Mutating a minibinder against a Roseobacter NIPSNAP family protein

The target is a NIPSNAP family containing protein from Roseobacter.

Target sequence: MITCTVRYEIDPAKLDAFERYARFWLYKIPAMGGTHHGYHMPHEGPNDIAYCHFSFPSLAAYEDYRARMWEDAECLAAYAFATETQCIRRYDRSFTRPVLDGKTPAELGLM

Starting binder sequence: SSFEFYKDAAAIKEFFDILRRDGADAAEEYIRELREAGEVEPELLRFFAAVVEELREEGKLDPF

The predicted pose of the binder on its target:
């Protein structure tokens, strides 16, 4: 399993637009074979930084998801929405290997 | 779940099909055709233009 983390620099005047964008991906990533771990909006600290985390079984599965995204009208509309609202100023993606690897702590014998 | 960001999903898909199949110049011609026809919202035409600009400047598209 591989986890994608996205660090977003957002426009703090457009938090509502970004949250609408985030709610779409909370729905869509699972519909496309991923697991979404959530979006985290600014609360205390910087007023313009958000994070999300989601996983796929492999980098190959992630690459397949990105290719299918280009053929999906809802995904393209979300890209249009984020572009037109300018709610995202900058982003970084990174990939890590999760220790739980899709299991619960109980399944790993940690409880 | 029904997430509606735009009502013109078919036009959005057609634009990206043209862009992938025939490249940026063909996609710009399609934008001009849509503008002349007046059947597509100006916001969507601005988005299509921004996509072509990103592709020309960066050499790739990388949706958020």
């Amino acid at each position: 399993m591989i986890t994608c983390t996205v660090r977003y620099e957002i426009d703090p005047a457009k938090l509502d637009a970004f949250e609408r964008y985030a709610r779409f991906w909370l729905y869509k990533i699972p519909a496309m074979g991923g697991t979404h771990h959530g979006y985290h909006m600014p609360h205390e600290g910087p007023n313009d930084i958000a994070y999300c985390h989601f996983s796929f079984p492999s980098l190959a599965a992630y690459e397949d998801y990105r290719a299918r995204m280009w053929e999906d009208a809802e995904c393209l509309a979300a890209y249009a929405f984020a572009t037109e609202t300018q709610c995202i100023r900058r982003y970084d993606r990174s990939f890590t290997r999760p220790v739980l690897d899709g299991k619960t702590p109980a399944e790993l014998g940690l409880m | 779940s029904s997430f509606e960001f735009y009502k013109d999903a078919a036009a959005i898909k057609e634009f990206f099909d043209i862009l992938r199949r025939d490249g940026a110049d063909a996609a710009e011609e399609y934008i001009r055709e849509l503008r002349e026809a007046g059947e597509v919202e100006p916001e969507l035409l601005r988005f299509f233009a921004a996509v072509v600009e990103e592709l020309r400047e960066e050499g790739k598209l990388d949706p958020f």

All structures and binding effects described here are computed predictions, not laboratory measurements.

Step 1. Problem: Relative to the parent sequence (the best binder so far), would the binder mutations F5Y, R20F and D62H be expected to raise or lower binding?

Solution: Lower it, most likely, and no reliable complex emerges. In the parent, loop residue F5 nestles among target R20, F24, A77, A78 and F81. Binder R20 hydrogen-bonds to the target W70 backbone, and binder D62 forms salt bridges with target R66 and R93. Disturbing any of these could be responsible.

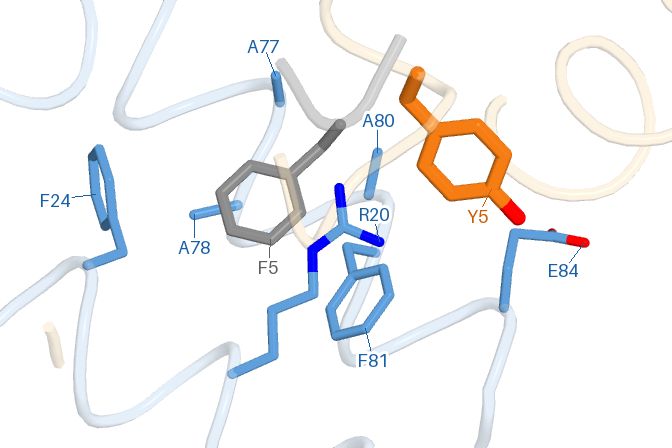
F5Y laid onto the parent's pose near target F24, A77 and F81, with the old side chain gray, the new one orange and target residues blue. The close-ups each come from a single predicted structure, whose polar contacts are dashed; the discussion ignores those that don't recur across predictions.

Step 2. Problem: Will the target be bound less tightly after F3L?

Solution: Yes, less tightly, the prediction says. The binder's loop residue F3 lies against target R23, F24 and Y27, whereas the leucine variant finds no dependable placement. Being hydrophobic is apparently not enough here.

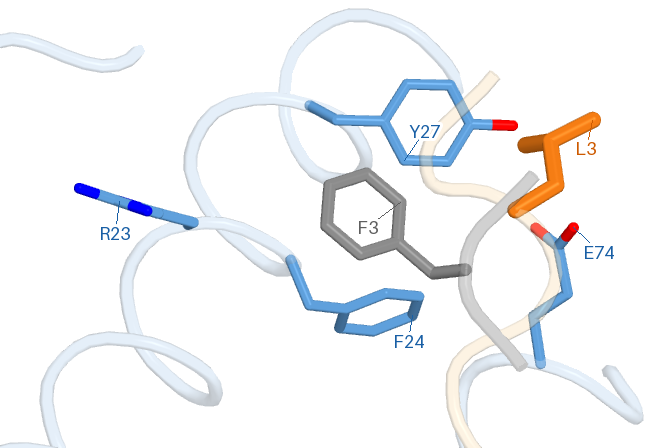
F3L with target R23, F24 and Y27.

Step 3. Problem: Would the S1L, A9M, E54N variant bind less well than the parent sequence?

Solution: No, it is predicted to bind about as well, and is not kept. Binder position 1 makes no lasting contact either way. In the first helix, M9 reaches target A73, E74 and A77, where alanine only grazed A73. In the third, N54 loses glutamate's hydrogen bond to target Y79. Gain and loss may cancel.

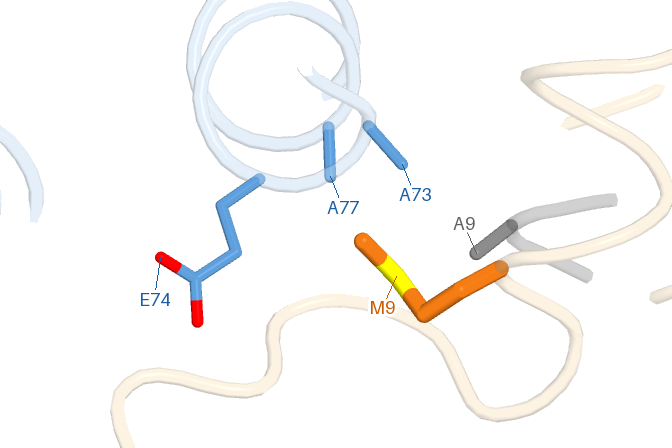
A9M with target A73, E74 and A77.

Step 4. Problem: Is the F3D variant a weaker or stronger partner for the target?

Solution: Weaker, it appears, with no trustworthy modelled complex. A small, charged aspartate probably cannot replace a ring lying against target F24 and Y27, even with target R23 nearby.

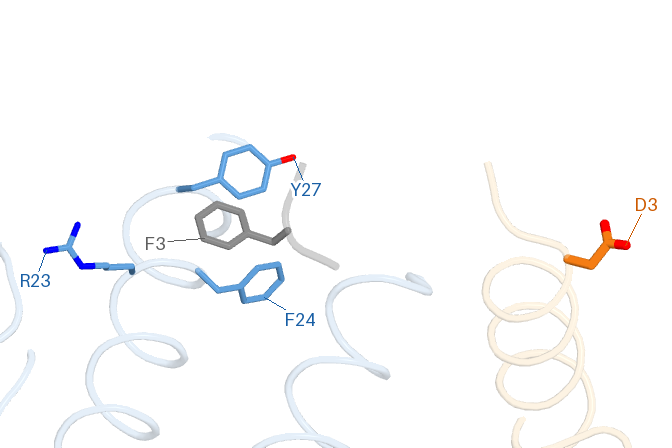
F3D laid onto the parent's pose beside target R23, F24 and Y27.

Step 5. Problem: Does the F3L, F5M, F16W variant still hold onto the target as well as before?

Solution: No, it is predicted to hold on less well, and its position is uncertain. Binder F3 and F5 both lose their rings, while F16, a first-helix residue touching target W70, L76 and Y79, grows bulkier. F3L is unfavorable alone, so the other mutations cannot be judged.

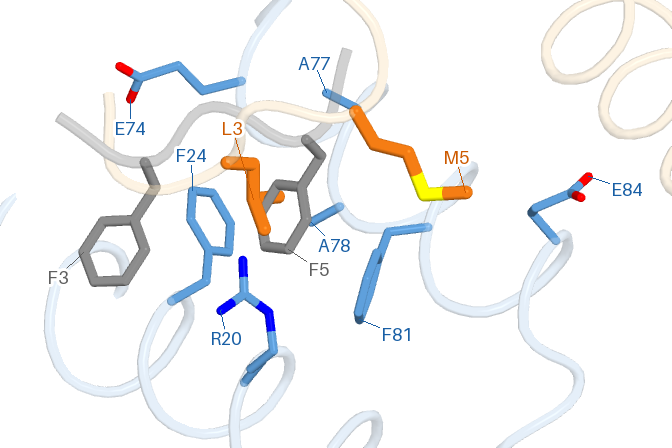
F5M and F3L near target F24, A77 and F81.

Step 6. Problem: Would E4Q be expected to raise or lower binding?

Solution: Lower it, most likely, with no convincing bound arrangement. Binder E4 hydrogen-bonds to target R20 through its backbone, which glutamine shares, so the contacts do not explain this. The negative charge may help near the target's arginines.

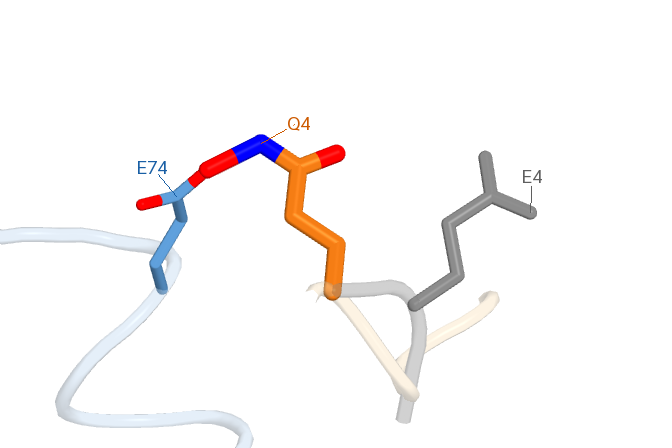
E4Q with target E74.

Step 7. Problem: Will the target be bound less tightly after F3M, A9S and D62N?

Solution: No, far more tightly in the prediction, and this becomes the parent sequence. Binder M3 keeps target F24 and Y27 but not R23, and S9 sits more closely against target A73. N62 gives up aspartate's salt bridges and only brushes target Y91. Elsewhere, binder R20 gains a salt bridge with target E71. With so much lost, the contacts do not readily explain the gain, and no single mutation can be credited.

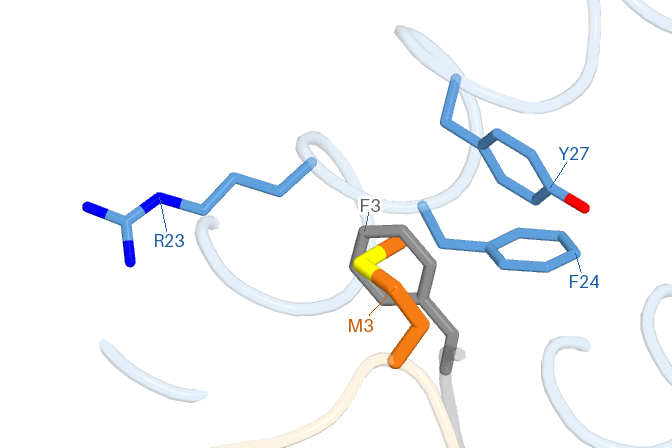
F3M with target R23, F24 and Y27.

Step 8. Problem: Would the K13R, D17E, N62R variant bind less well than the parent sequence?

Solution: Yes, much less well, as modelled. In the binder's first helix, R13 loses lysine's contact with target E71, and E17 moves away from that same like-charged residue. R62 gains a backbone hydrogen bond to target Y79, but brings positive charge to a position that once paired with target arginines. The binder shifts, and its R20 loses the salt bridge with target E71. Charge mismatch is one possible cause.

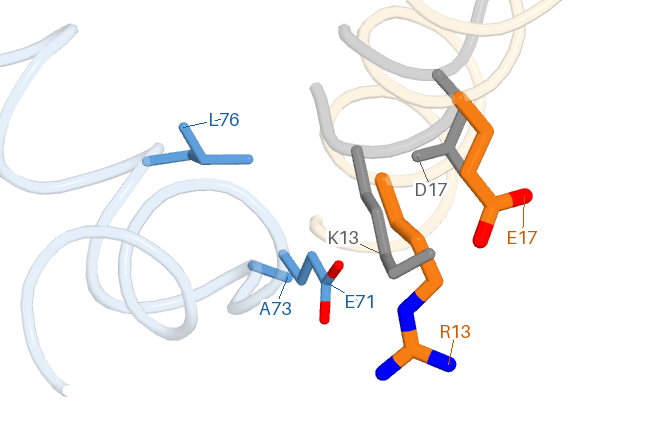
K13R and D17E with target E71, A73 and L76.

Step 9. Problem: Is the M3F, F47S, N62D variant a weaker or stronger partner?

Solution: Much stronger, it appears from the prediction, and it becomes the parent sequence. Binder F3 regains target R23, and D62 regains its salt bridges with target R66 and R93. In the third helix, S47 touches target A80 and E84, giving up phenylalanine's reach to Y79 and T83. Binder A50 now meets target T83 and E84, and binder V51 meets target A80, suggesting that a smaller residue lets the helix settle closer. Only A9S and F47S now differ from the start, and neither is tested alone.

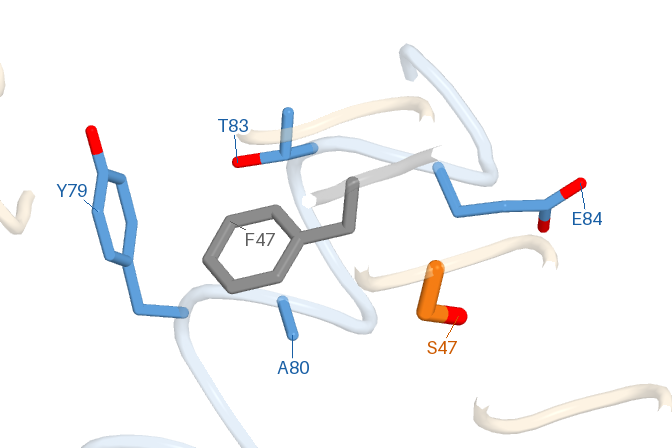
F47S with target Y79, A80, T83 and E84.

Step 10. Problem: Does the F5Y, S47I, F64V variant still hold onto the target as well as before?

Solution: No, its predicted hold is far weaker. Of phenylalanine's partners, binder Y5 retains only target A77. I47 touches the same residues as serine. At the binder's C-terminus, F64 fills a pocket of target Y21, Y79, A82, I88 and Y91, while valine keeps only Y91 of these and adds contacts with Y8 and R66. Poorer packing at both ends plausibly contributes.

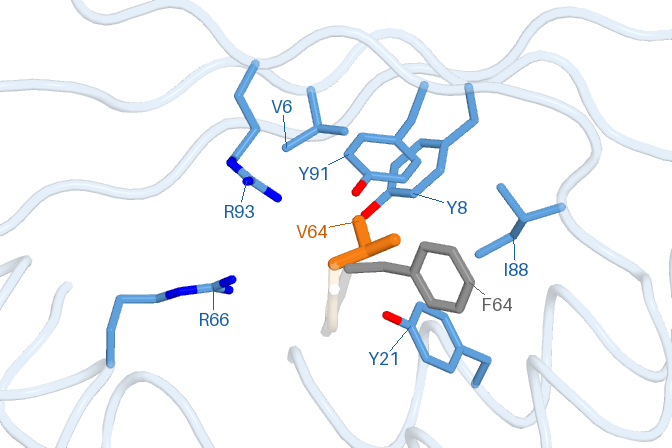
F64V with target Y8, Y21, I88 and Y91.

Step 11. Problem: Would F64Y be expected to raise or lower binding?

Solution: Raise it, most likely, and the mutation joins the parent sequence. Binder Y64 keeps the ring's pocket contacts and adds a hydrogen bond to target T83, while its backbone bonds to target Y8 instead of R93. This mutation stands alone, so the gain is its own, probably because the hydroxyl finds a partner without sacrificing packing.

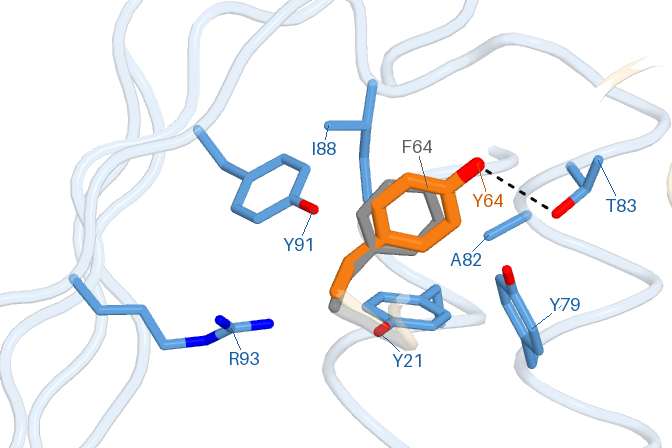
F64Y with target Y21, Y79, T83, I88 and Y91.

Step 12. Problem: Will the target be bound less tightly after R46Y, A50K and L61Q?

Solution: Yes, less tightly, by prediction. In the binder's third helix, Y46 leans on target E84 more than arginine did, and K50 trades target E84 for Q86. In the closing loop, L61 rests against target W70 and Y79, whereas glutamine only skims Y79. Losing that hydrophobic contact is a plausible cause, though it is not isolated.

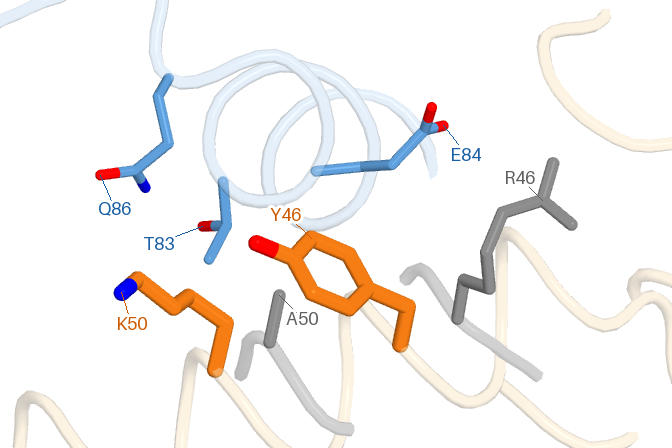
A50K and R46Y with target T83, E84 and Q86.

Step 13. Problem: Would the F3S, E4Q, R20L variant bind less well than the parent sequence?

Solution: Yes, far less well, and the prediction yields no credible complex. Serine removes the ring facing target F24 and Y27, E4Q was unfavorable alone in step 6, and leucine replaces the binder arginine lying against target W70. Their shares cannot be separated.

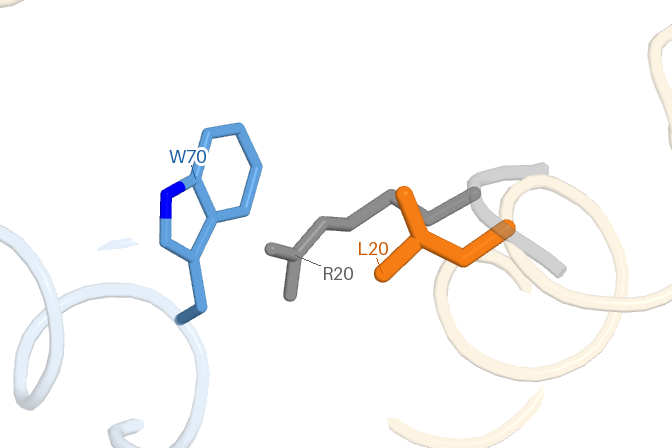
R20L laid onto the parent's pose beside target W70.

Step 14. Problem: Is the I12A, S47D, D62N variant a weaker or stronger partner?

Solution: Much weaker, it appears from the model. In the binder's first helix, A12 still touches target L76 and A77, but with less bulk. Binder D47 puts negative charge beside target E84. N62 loses the salt bridges with target R66 and R93 and the hydrogen bond to Y91. Since D62N also belongs to the gain in step 7, its cost may depend on context, or the other mutations may dominate.

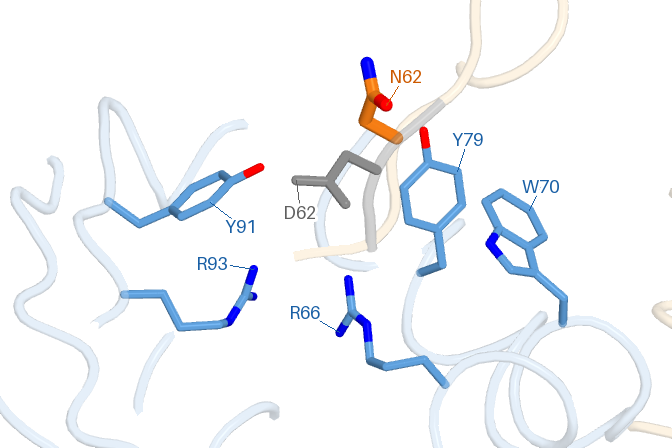
D62N with target R66, Y79, Y91 and R93.

Step 15. Problem: Does the S9E, R46Y, Y64F variant still hold onto the target as well as before?

Solution: No, it is expected to hold on less well. Binder E9 touches target A73 but approaches the like-charged E74, and Y46, like arginine, hardly meets target E84. Binder F64 loses the hydrogen bond to target T83 and moves against target Y21 and W25. Undoing step 11 probably accounts for some of the loss.

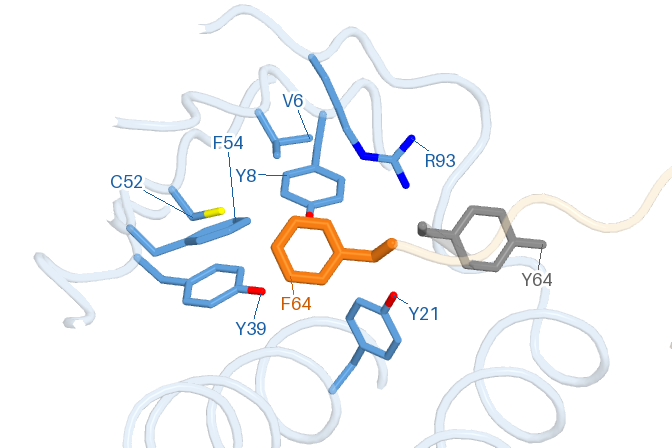
Y64F with target Y8, Y21 and R93.

Step 16. Problem: Would F3Y, E54Q and Y64Q be expected to raise or lower binding?

Solution: Lower it, most likely. Binder Y3 keeps phenylalanine's contacts, and Q54 keeps glutamate's hydrogen bond to target Y79 but not the one to T83. Q64 touches only target I88 and Y91 and loses tyrosine's hydrogen bonds. The underfilled pocket is the likeliest explanation.

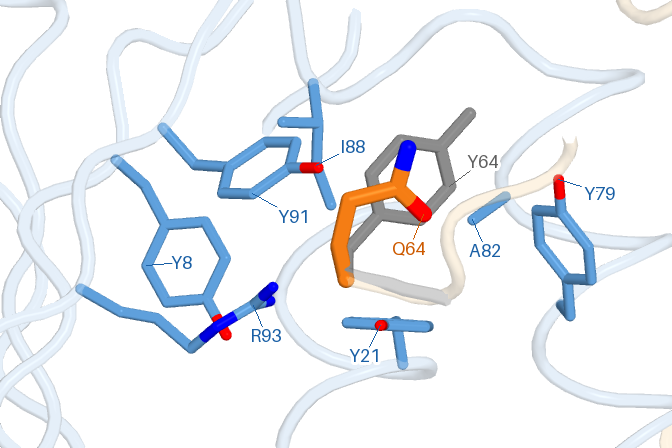
Y64Q with target Y21, Y79, I88 and Y91.

Step 17. Problem: Will the target be bound less tightly after A50R?

Solution: No, about equally tightly in the prediction, so the parent sequence stays. Binder R50 keeps target T83, reaches Q86 and hydrogen-bonds to the E84 backbone. However, binder V51 loses target A80, and binder E54 no longer rests against target T83. The trade seems even.

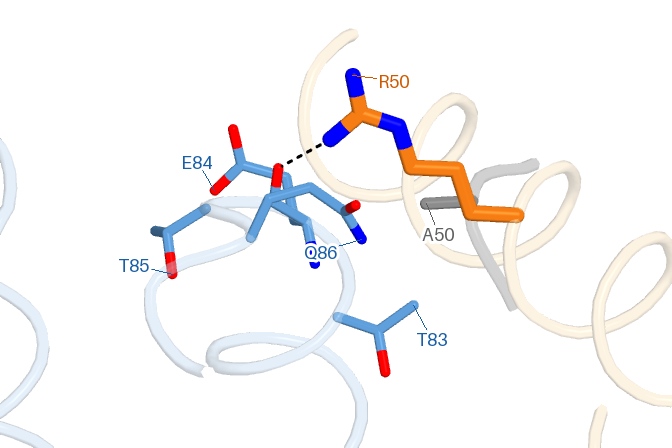
A50R with target T83, E84 and Q86.

The best design overall comes from step 11 and carries A9S, F47S and F64Y. Its modelled interface is confident, and it is predicted to bind far better than the starting binder.

Final binder sequence: SSFEFYKDSAAIKEFFDILRRDGADAAEEYIRELREAGEVEPELLRSFAAVVEELREEGKLDPY

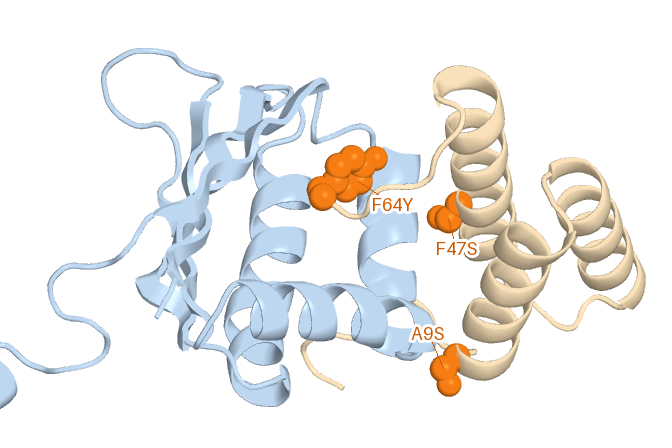
The final complex, with the target pale blue, the binder pale orange and side chains that differ from the start as orange spheres.

What does this target want from a binder? The predictions favor aromatic rings at both ends. Phenylalanines at binder positions 3 and 5 cover the patch around target F24, Y27 and F81, with glutamate retained between them. Tyrosine at binder position 64 fills the pocket of target Y21, Y79, I88 and Y91 and hydrogen-bonds to T83.

Between these anchors, the favored design sets hydrophobic binder residues I12, F16 and L61 against the target surface around W70, L76 and Y79. It has small serines at positions 9 and 47, E54 bonding to target Y79 and T83, and D62 paired with target R66 and R93. Binder position 50 accepts alanine or arginine.

The predictions argue most directly against leucine or aspartate at binder position 3 and glutamine at 4. With less certainty, because these mutations come in groups, they also disfavor replacing F5, losing the ring at 64, making 61 polar, putting arginine at 62, and placing acidic side chains beside target E74 or E84.